An isoleucine was the most distinctive residue of this site on RuvC, the crossover junction endodeoxyribonuclease of Agrobacterium fabrum. It sat on a helix beside nonpolar methionines, and an 82-residue minibinder lay across that patch with two helices of its own. All the structures and binding outcomes here came from a prediction model, and none was measured.

The target sequence: MQKTIRIIGIDPGLRRTGWGVIDTLGNSLRFVASGTVTSDGDMDLASRLCQLHDGLAEIVHSHQPDEAAVEQTFVNKDAVATLKLGQARGIAMLVPARAGLPVFEYAPNAVKKAVIGVGHGEKQQIHMMLKILMPKAEFKGNDAADALAIAICHAHNRGGDRMRRLLAAG

The starting binder: QSDDFDAEEFLENLKDARRRFKKYERQYFRKFRRLIADGSRKAKKELRDTIRNYRELKRYYKKYMREQTAAYLRQLAKELRQ

Computed backbone of the complex, before any changes:
């Protein structure tokens, strides 16, 4: 029995974490929702992580996704920024995992390749192709768009991951 | 009682994708004309980058439409076999 699979894509960030929810059935992609969870920069780190956790947990509860996808972190020269992204990424993985969802990770170049056909490209090209792939897509800003791109990447790659999981269960 | 493939929704999504691509294509060509008229060294560099971006978008769009059209036709043929 073929079943619609709902995917949440998460683009981690300490101040802003993007999320995007899509449905996939075969080759069909359908936009469900997108948005951003924010934390208050005036609060301490633990409180900000709680804000991200609670916001993402509400999104997962409200939309009931079947699978989650998160973008892998690049290590850059700014050690503080890299650490902050790692902390937010931890929350982005923890929330869906605690909800019982399988969580998948994708490199930034794989995400871009899935949406625009090459591993590089500017945000405008990603946004244009998101609207072509999902004409009904509505998103404000780069965080939500990037999260939708991550979800699409998973939709395209989940067949191989599903087979791997089936074999591991046997 | 198999899952319902919504052929009409699928076809509407293809038509919307084509309409969206044509809109972006027109935006690119307006930008080409503007940069050609500018003629500055900066505009010429931006024109080269913009042409490359358009060609990449068009290549992927064509690949996407071909694959989706093929998937649509395969599903229709499957439904004819029942």
């Amino acid at each position: 029995m073929q079943k619609t699979i709902r995917i949440i894509g998460i683009d981690p960030g300490l101040r802003r974490t993007g999320w995007g929810v899509i449905d996939t059935l075969g080759n069909s992609l359908r936009f469900v929702a997108s948005g951003t969870v924010t934390s208050d920069g005036d609060m301490d780190l633990a409180s900000r992580l709680c804000q991200l956790h609670d916001g993402l947990a509400e999104i997962v509860h409200s939309h009931q996704p079947d699978e989650a996808a998160v973008e892998q972190t690049f290590v850059n020269k700014d050690a503080v920024a890299t650490l902050k992204l790692g902390q937010a990424r931890g929350i982005a993985m923890l929330v869906p995992a605690r909800a019982g969802l399988p969580v998948f990770e994708y490199a930034p170049n794989a995400v871009k390749k899935a949406v625009i056909g090459v591993g590089h490209g500017e945000k405008q090209q990603i946004h244009m192709m998101l609207k072509i792939l999902m004409p009904k897509a509505e998103f404000k800003g780069n965080d939500a768009a990037d999260a939708l791109a991550i979800a699409i990447c998973h939709a395209h790659n989940r067949g191989g991951d599903r087979m791997r999981r089936l074999l591991a269960a046997g | 009682q198999s899952d319902d493939f919504d052929a009409e929704e699928f076809l509407e999504n293809l038509k919307d994708a084509r309409r969206r691509f044509k809109k972006y294509e027109r935006q690119y060509f307006r930008k080409f004309r503007r940069l050609i008229a500018d003629g500055s060294r900066k505009a010429k560099k931006e024109l080269r980058d913009t042409i490359r971006n358009y060609r990449e978008l068009k290549r992927y769009y064509k690949k996407y439409m071909r694959e989706q059209t093929a998937a649509y036709l395969r599903q229709l043929a499957k439904e004819l076999r029942q």

That isoleucine, target Ile132, was surrounded by Ala17, Arg20, Phe21 and Tyr24 from the binder's first helix and Tyr61 from its second. The second helix also ran past target Gln125, Met129 and Ile116, and reached the loop at target Asn27. Every substitution below was in the binder, and each design was built on and compared with the best one so far, the incumbent.

The first design made Asp49Arg in the second helix, where the aspartate had no lasting contact with the target. Relative to the starting binder, the substitution was predicted to be beneficial for binding. The new arginine formed a salt bridge with target Glu122, and binder Asn53 gained a hydrogen bond to the same glutamate. A long, positive side chain presumably suited this acidic loop residue better than a short, negative one. This design became the incumbent.

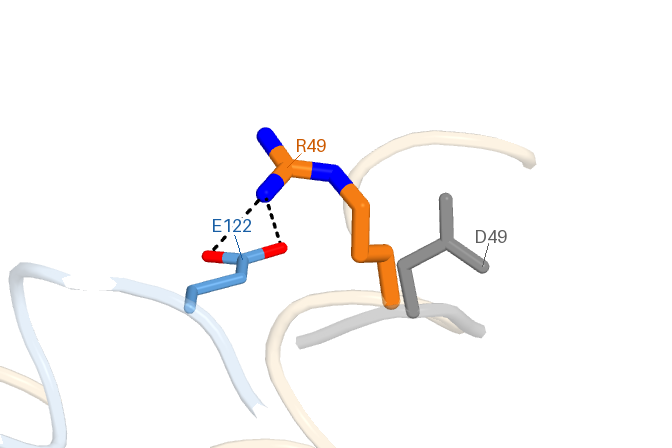
Asp49Arg beside target Glu122, with the old side chain in gray, the new one in orange and the target in blue. The close-ups each come from a single predicted structure, whose polar contacts are dashed; only those that persist from model to model count as bonds in the text.

Next came Phe21Pro, Asn53Tyr and Tyr60Trp together. Binder Phe21 had rested on target Ile132, Asn53 had hydrogen-bonded to target Glu122 and Gln125, and Tyr60, in the second helix, had covered target Ile116, Gly117 and Met129. The way I read the prediction, this was a large loss for binding, and the incumbent stayed. The binder could not be placed reliably, so there were no new contacts to inspect. Proline can disrupt a helix and larger rings can crowd an interface, but the blame could not be divided.

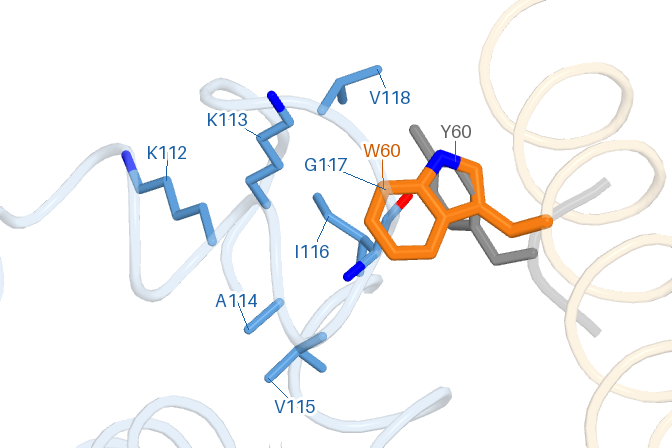
Tyr60Trp, with the variant laid onto the earlier pose, alongside target Lys112 through Val118.

Another design combined Phe21Val, Tyr60Phe and Ala71Gly. It changed the same two aromatic residues, plus an alanine late in the second helix that had touched target Asn27. Set against the incumbent, this variant was modelled as a far weaker binder and was dropped. No trustworthy arrangement of the complex emerged. Valine and glycine both favor helices less than the residues they replaced, which may have mattered as much as any lost contact.

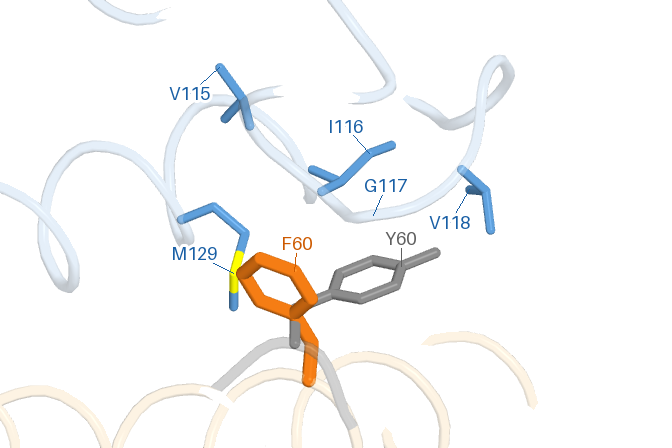
Tyr60Phe with target Val115 through Val118 and Met129.

Tyr28Ala was then paired with Tyr60Met. Binder Tyr28, in the first helix, had leaned on target Met128, while Tyr60 still lay over target Ile116, Gly117 and Met129. Relative to the incumbent, the pair was predicted to be highly detrimental to binding, and it was not kept. The binder's position was again uncertain. Uncovering target Met128 was one possible cost, although neither substitution was tested alone.

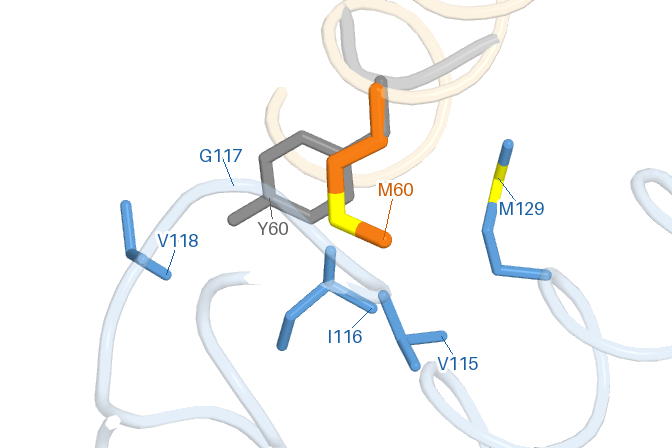
Tyr60Met, with the variant superimposed on the earlier pose, near target Ile116, Gly117 and Met129.

Tyr24Lys changed a single first-helix residue, whose ring had lain against target Met128, Lys131 and Ile132. As I saw it, the computed result was a large loss for binding, so the tyrosine stayed. With no dependable complex to examine, I could only infer the reason: lysine took away a broad ring from a nonpolar patch and would have put a positive charge near target Lys131.

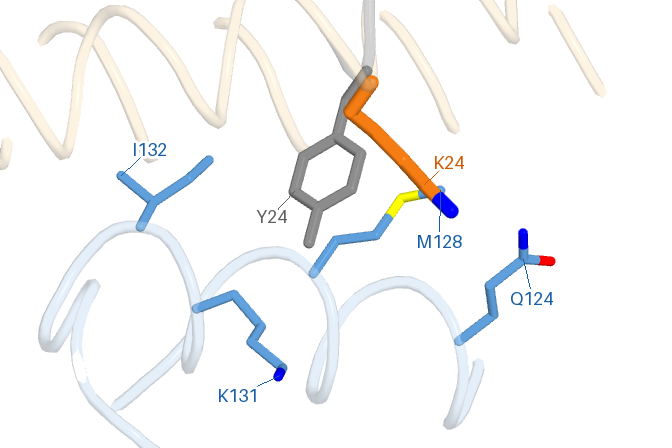
Tyr24Lys, with the variant laid onto the earlier pose, among target Gln124, Met128, Lys131 and Ile132.

The next design carried Glu9Ala and Gln27Met in the first helix and Leu57Pro in the second. In the incumbent, Glu9 had a salt bridge to target Arg30, Gln27 grazed target Met128, and Leu57 sat against that same methionine. This variant was predicted to be a weaker binder than the incumbent and was set aside. Binder Ala9 made no lasting contact, Met27 reached target Gln124 and Met128, and Pro57 met target Met129. Elsewhere, binder Tyr28 came off target Met128, and binder Glu56 lost its hydrogen bond to target Gln125. The missing salt bridge and a proline within a helix were both plausible causes.

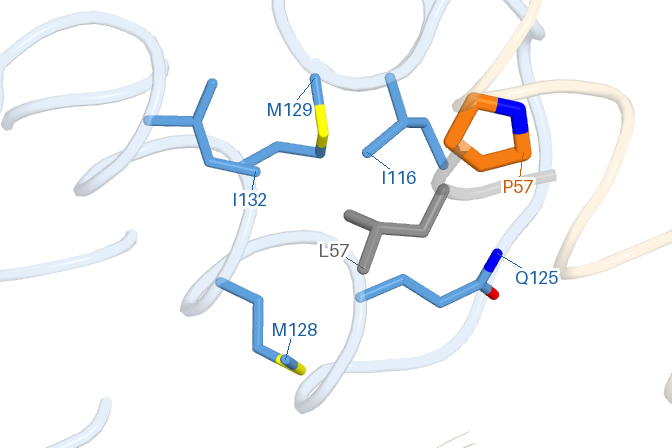
Leu57Pro with target Ile116, Gln125, Met128, Met129 and Ile132.

Leu57Gly, made alone, replaced the leucine that sat against target Met128. Relative to the incumbent, it was expected to be severely detrimental to binding, and the leucine was retained. The model gave no convincing placement for this variant. My inference was that the position needed nonpolar bulk, which even proline had partly supplied and glycine could not.

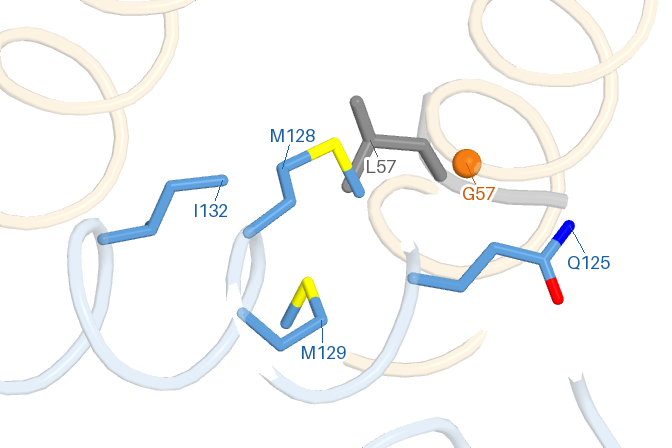
Leu57Gly with target Gln125, Met128, Met129 and Ile132.

Gln1Met and Tyr60Ala came next. The glutamine, at the binder's N-terminus, had no regular partner, while the tyrosine had spanned target Ile116, Gly117 and Met129. The way I read the prediction, the pair was a large gain for binding, and it became the incumbent. Binder Met1 remained out of contact, and Ala60 still touched target Ile116 and Met129. Binder Tyr28 gained a hydrogen bond to target Gln125, while binder Glu56 switched its hydrogen bond from that glutamine to target His120. A small residue at binder position 60 may have let the helix settle more comfortably, though the two substitutions were not separated.

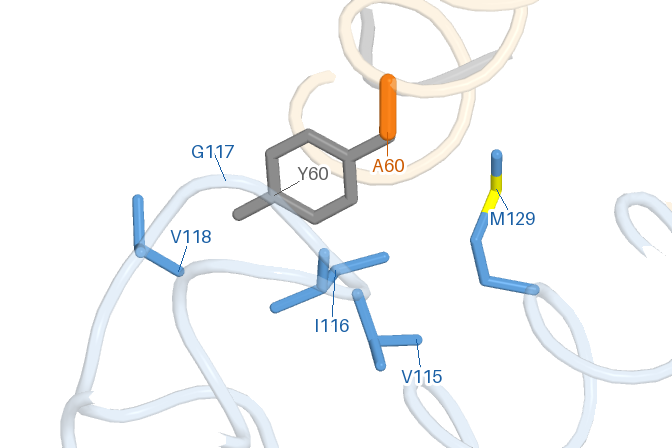
Tyr60Ala with target Val115 through Val118 and Met129.

One turn along the second helix, Tyr64His replaced a ring that had contacted target Met129 and Leu133. Set against the incumbent, the variant was modelled as a stronger binder and was carried forward. Histidine touched the same residues, so the contacts did not explain the difference. Perhaps the smaller ring was easier to accommodate.

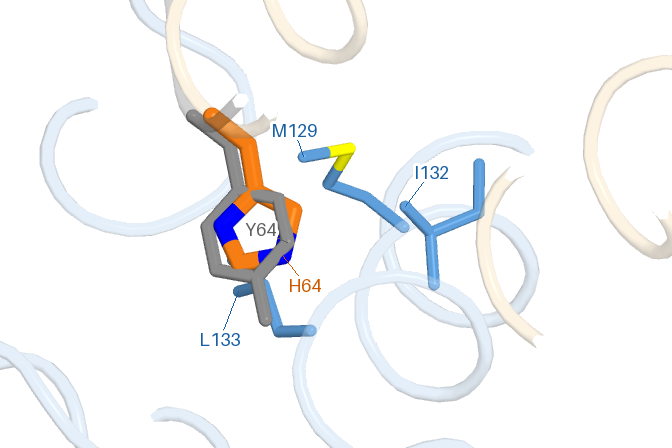
Tyr64His with target Met129, Ile132 and Leu133.

Asp4Glu and Asp6Pro, in the binder's N-terminal loop, arrived with Phe10Leu in the first helix. In the incumbent, Asp4 hydrogen-bonded to target Thr4, and neither Asp6 nor Phe10 held a lasting contact. The combination was predicted to be beneficial for binding, and it took over as incumbent. Binder Glu4 lay against target Gly26 and hydrogen-bonded to target Ser28 and the backbone of target Asn27. Binder Pro6 and Leu10 only brushed target Arg30 and Ser28, respectively, but the unchanged binder Phe5 gained contacts with target Asp23, Thr24 and Ser28. The loop seemed to have found a better seat on the target's strands, possibly through glutamate's reach or proline's stiffness, although no single substitution could be credited.

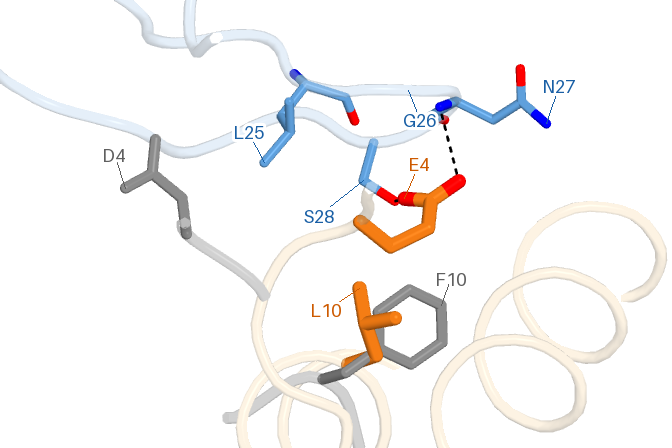
Asp4Glu and Phe10Leu, with the old binder laid onto the new pose, beside target Leu25 through Ser28.

Phe5Asn then changed that loop phenylalanine, which had stretched across target Asp23, Thr24, Leu25, Ser28, Leu29 and Arg30. As I saw it, the prediction was a loss for binding, and the incumbent stood. The asparagine found no stable partner, and neighboring binder Glu4 lost its hold on target Gly26, Asn27 and Ser28. The broad ring had probably anchored the loop in a way that a small polar amide could not.

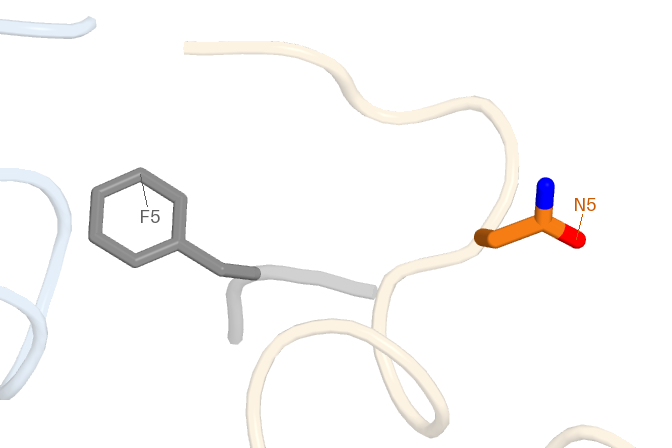
Phe5Asn, with the old binder laid onto the new pose and no target residues drawn.

Phe21Tyr, Arg49Lys and Asn53Ser were tried together. Binder Phe21 had touched target Ile132, Arg49 had paired with target Glu122, and Asn53 had hydrogen-bonded to target Glu122 and Gln125. Set against the incumbent, this variant was computed to be a roughly equivalent binder and was not adopted. The tyrosine still met target Ile132, and the lysine kept the salt bridge. The serine gave up the bond to target Glu122 but added one to target Gln125. Each replacement apparently preserved enough of the original chemistry, whether aromatic, positive or polar.

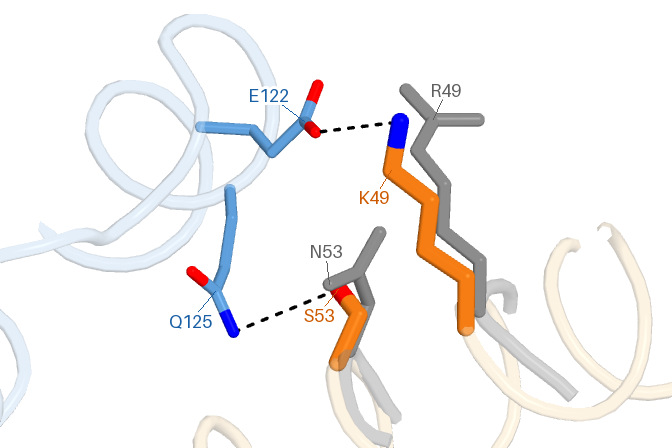
Asn53Ser and Arg49Lys with target Glu122 and Gln125.

Another design brought Glu4Leu, Gln27Arg and Leu57Asn. Binder Glu4 had hydrogen-bonded to target Asn27 and Ser28, Gln27 had skimmed target Met128, and Leu57 by now nestled among target Ile116, Met128 and Met129. Relative to the incumbent, the set was predicted to be detrimental to binding and was discarded. Binder Leu4 made only glancing contacts, Arg27 rested on target Met128, and Asn57 hydrogen-bonded to the backbone of target Gln125. Putting a nonpolar residue at a hydrogen-bonding site and a polar one in a greasy patch could each have contributed.

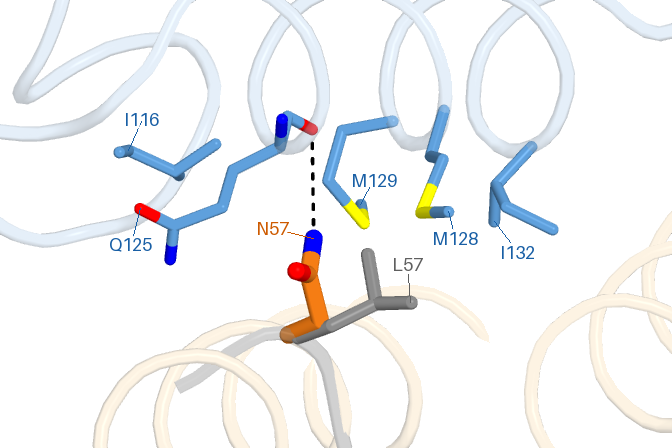
Leu57Asn with target Ile116, Gln125, Met128, Met129 and Ile132.

Ala60His changed only the alanine that faced target Ile116 and Met129. The way I read the model, this was a loss for binding, so alanine stayed. Histidine kept those contacts, reached target Gly117 and hydrogen-bonded to the backbone of target Val115. Far away, however, binder Glu4 let go of target Gly26 through Ser28, and the binder's loop made backbone hydrogen bonds to target Thr4 and Arg30 instead. Extra bulk here may have shifted the whole binder, which would also fit the earlier result with Tyr60Ala.

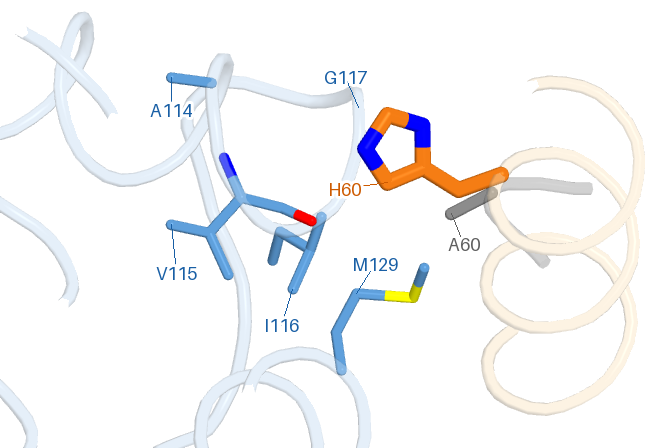
Ala60His with target Ala114 through Gly117 and Met129.

Tyr28Ile, Leu57Asn and Gln68Thr changed both helices. Binder Tyr28 had leaned on target Met128, Leu57 had met target Ile116, Met128 and Met129, and Gln68 had hydrogen-bonded to target Ser28 and the backbone of target Asn27. Against the incumbent, this variant was predicted to be a weaker binder and was not kept. Binder Ile28 and Thr68 held no lasting contacts, Asn57 touched target Gln125 and Met128, and Tyr24 slipped off target Ile132. The shorter, branched side chains probably lacked reach. Every design that replaced binder Leu57 had fared worse, though only glycine was tested there alone.

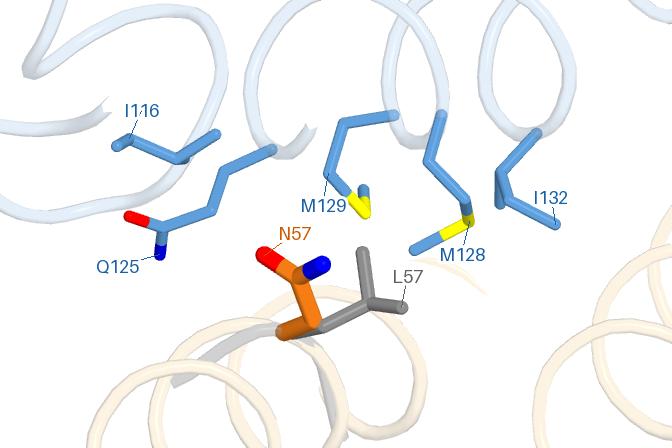
Leu57Asn in this design, shown with target Ile116, Gln125, Met128, Met129 and Ile132.

The best design overall carried Gln1Met, Asp4Glu, Asp6Pro, Phe10Leu, Asp49Arg, Tyr60Ala and Tyr64His. It was predicted to bind far better than the starting binder, and its interface was modelled with confidence.

Its sequence: MSDEFPAEELLENLKDARRRFKKYERQYFRKFRRLIADGSRKAKKELRRTIRNYRELKRAYKKHMREQTAAYLRQLAKELRQ

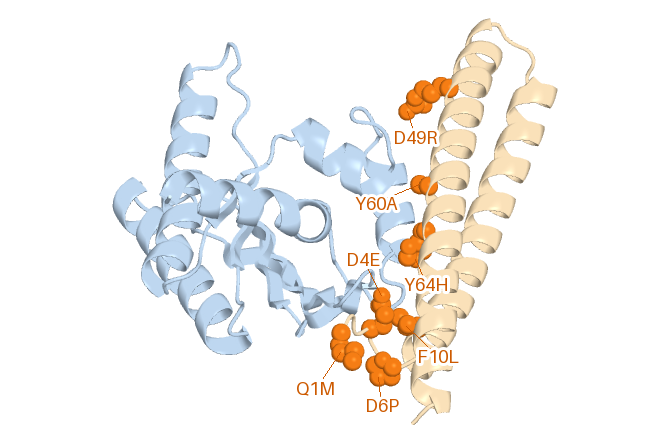
The whole final complex, with the target in pale blue, the binder in pale orange and side chains that differ from the start as orange spheres.

For this target, the predictions favored nonpolar cover over its Ile116, Met128, Met129 and Ile132. Binder Tyr24 and Leu57 had the clearest support, with aromatic rings at binder positions 21, 28 and 61 completing that cover. On the second helix, they preferred a small alanine at position 60 and histidine over tyrosine at 64. Around the edges, they favored a positive side chain at binder position 49 for target Glu122, and phenylalanine at binder position 5 against the target's strands. The best model also used hydrogen-bonding residues at binder positions 4, 53 and 68 and a salt bridge from binder Glu9 to target Arg30, though none of these was tested alone. The predictions argued against lysine at binder position 24, a small polar residue at 5, loss of the leucine at 57, and bulk at 60, even when that bulk added a hydrogen bond.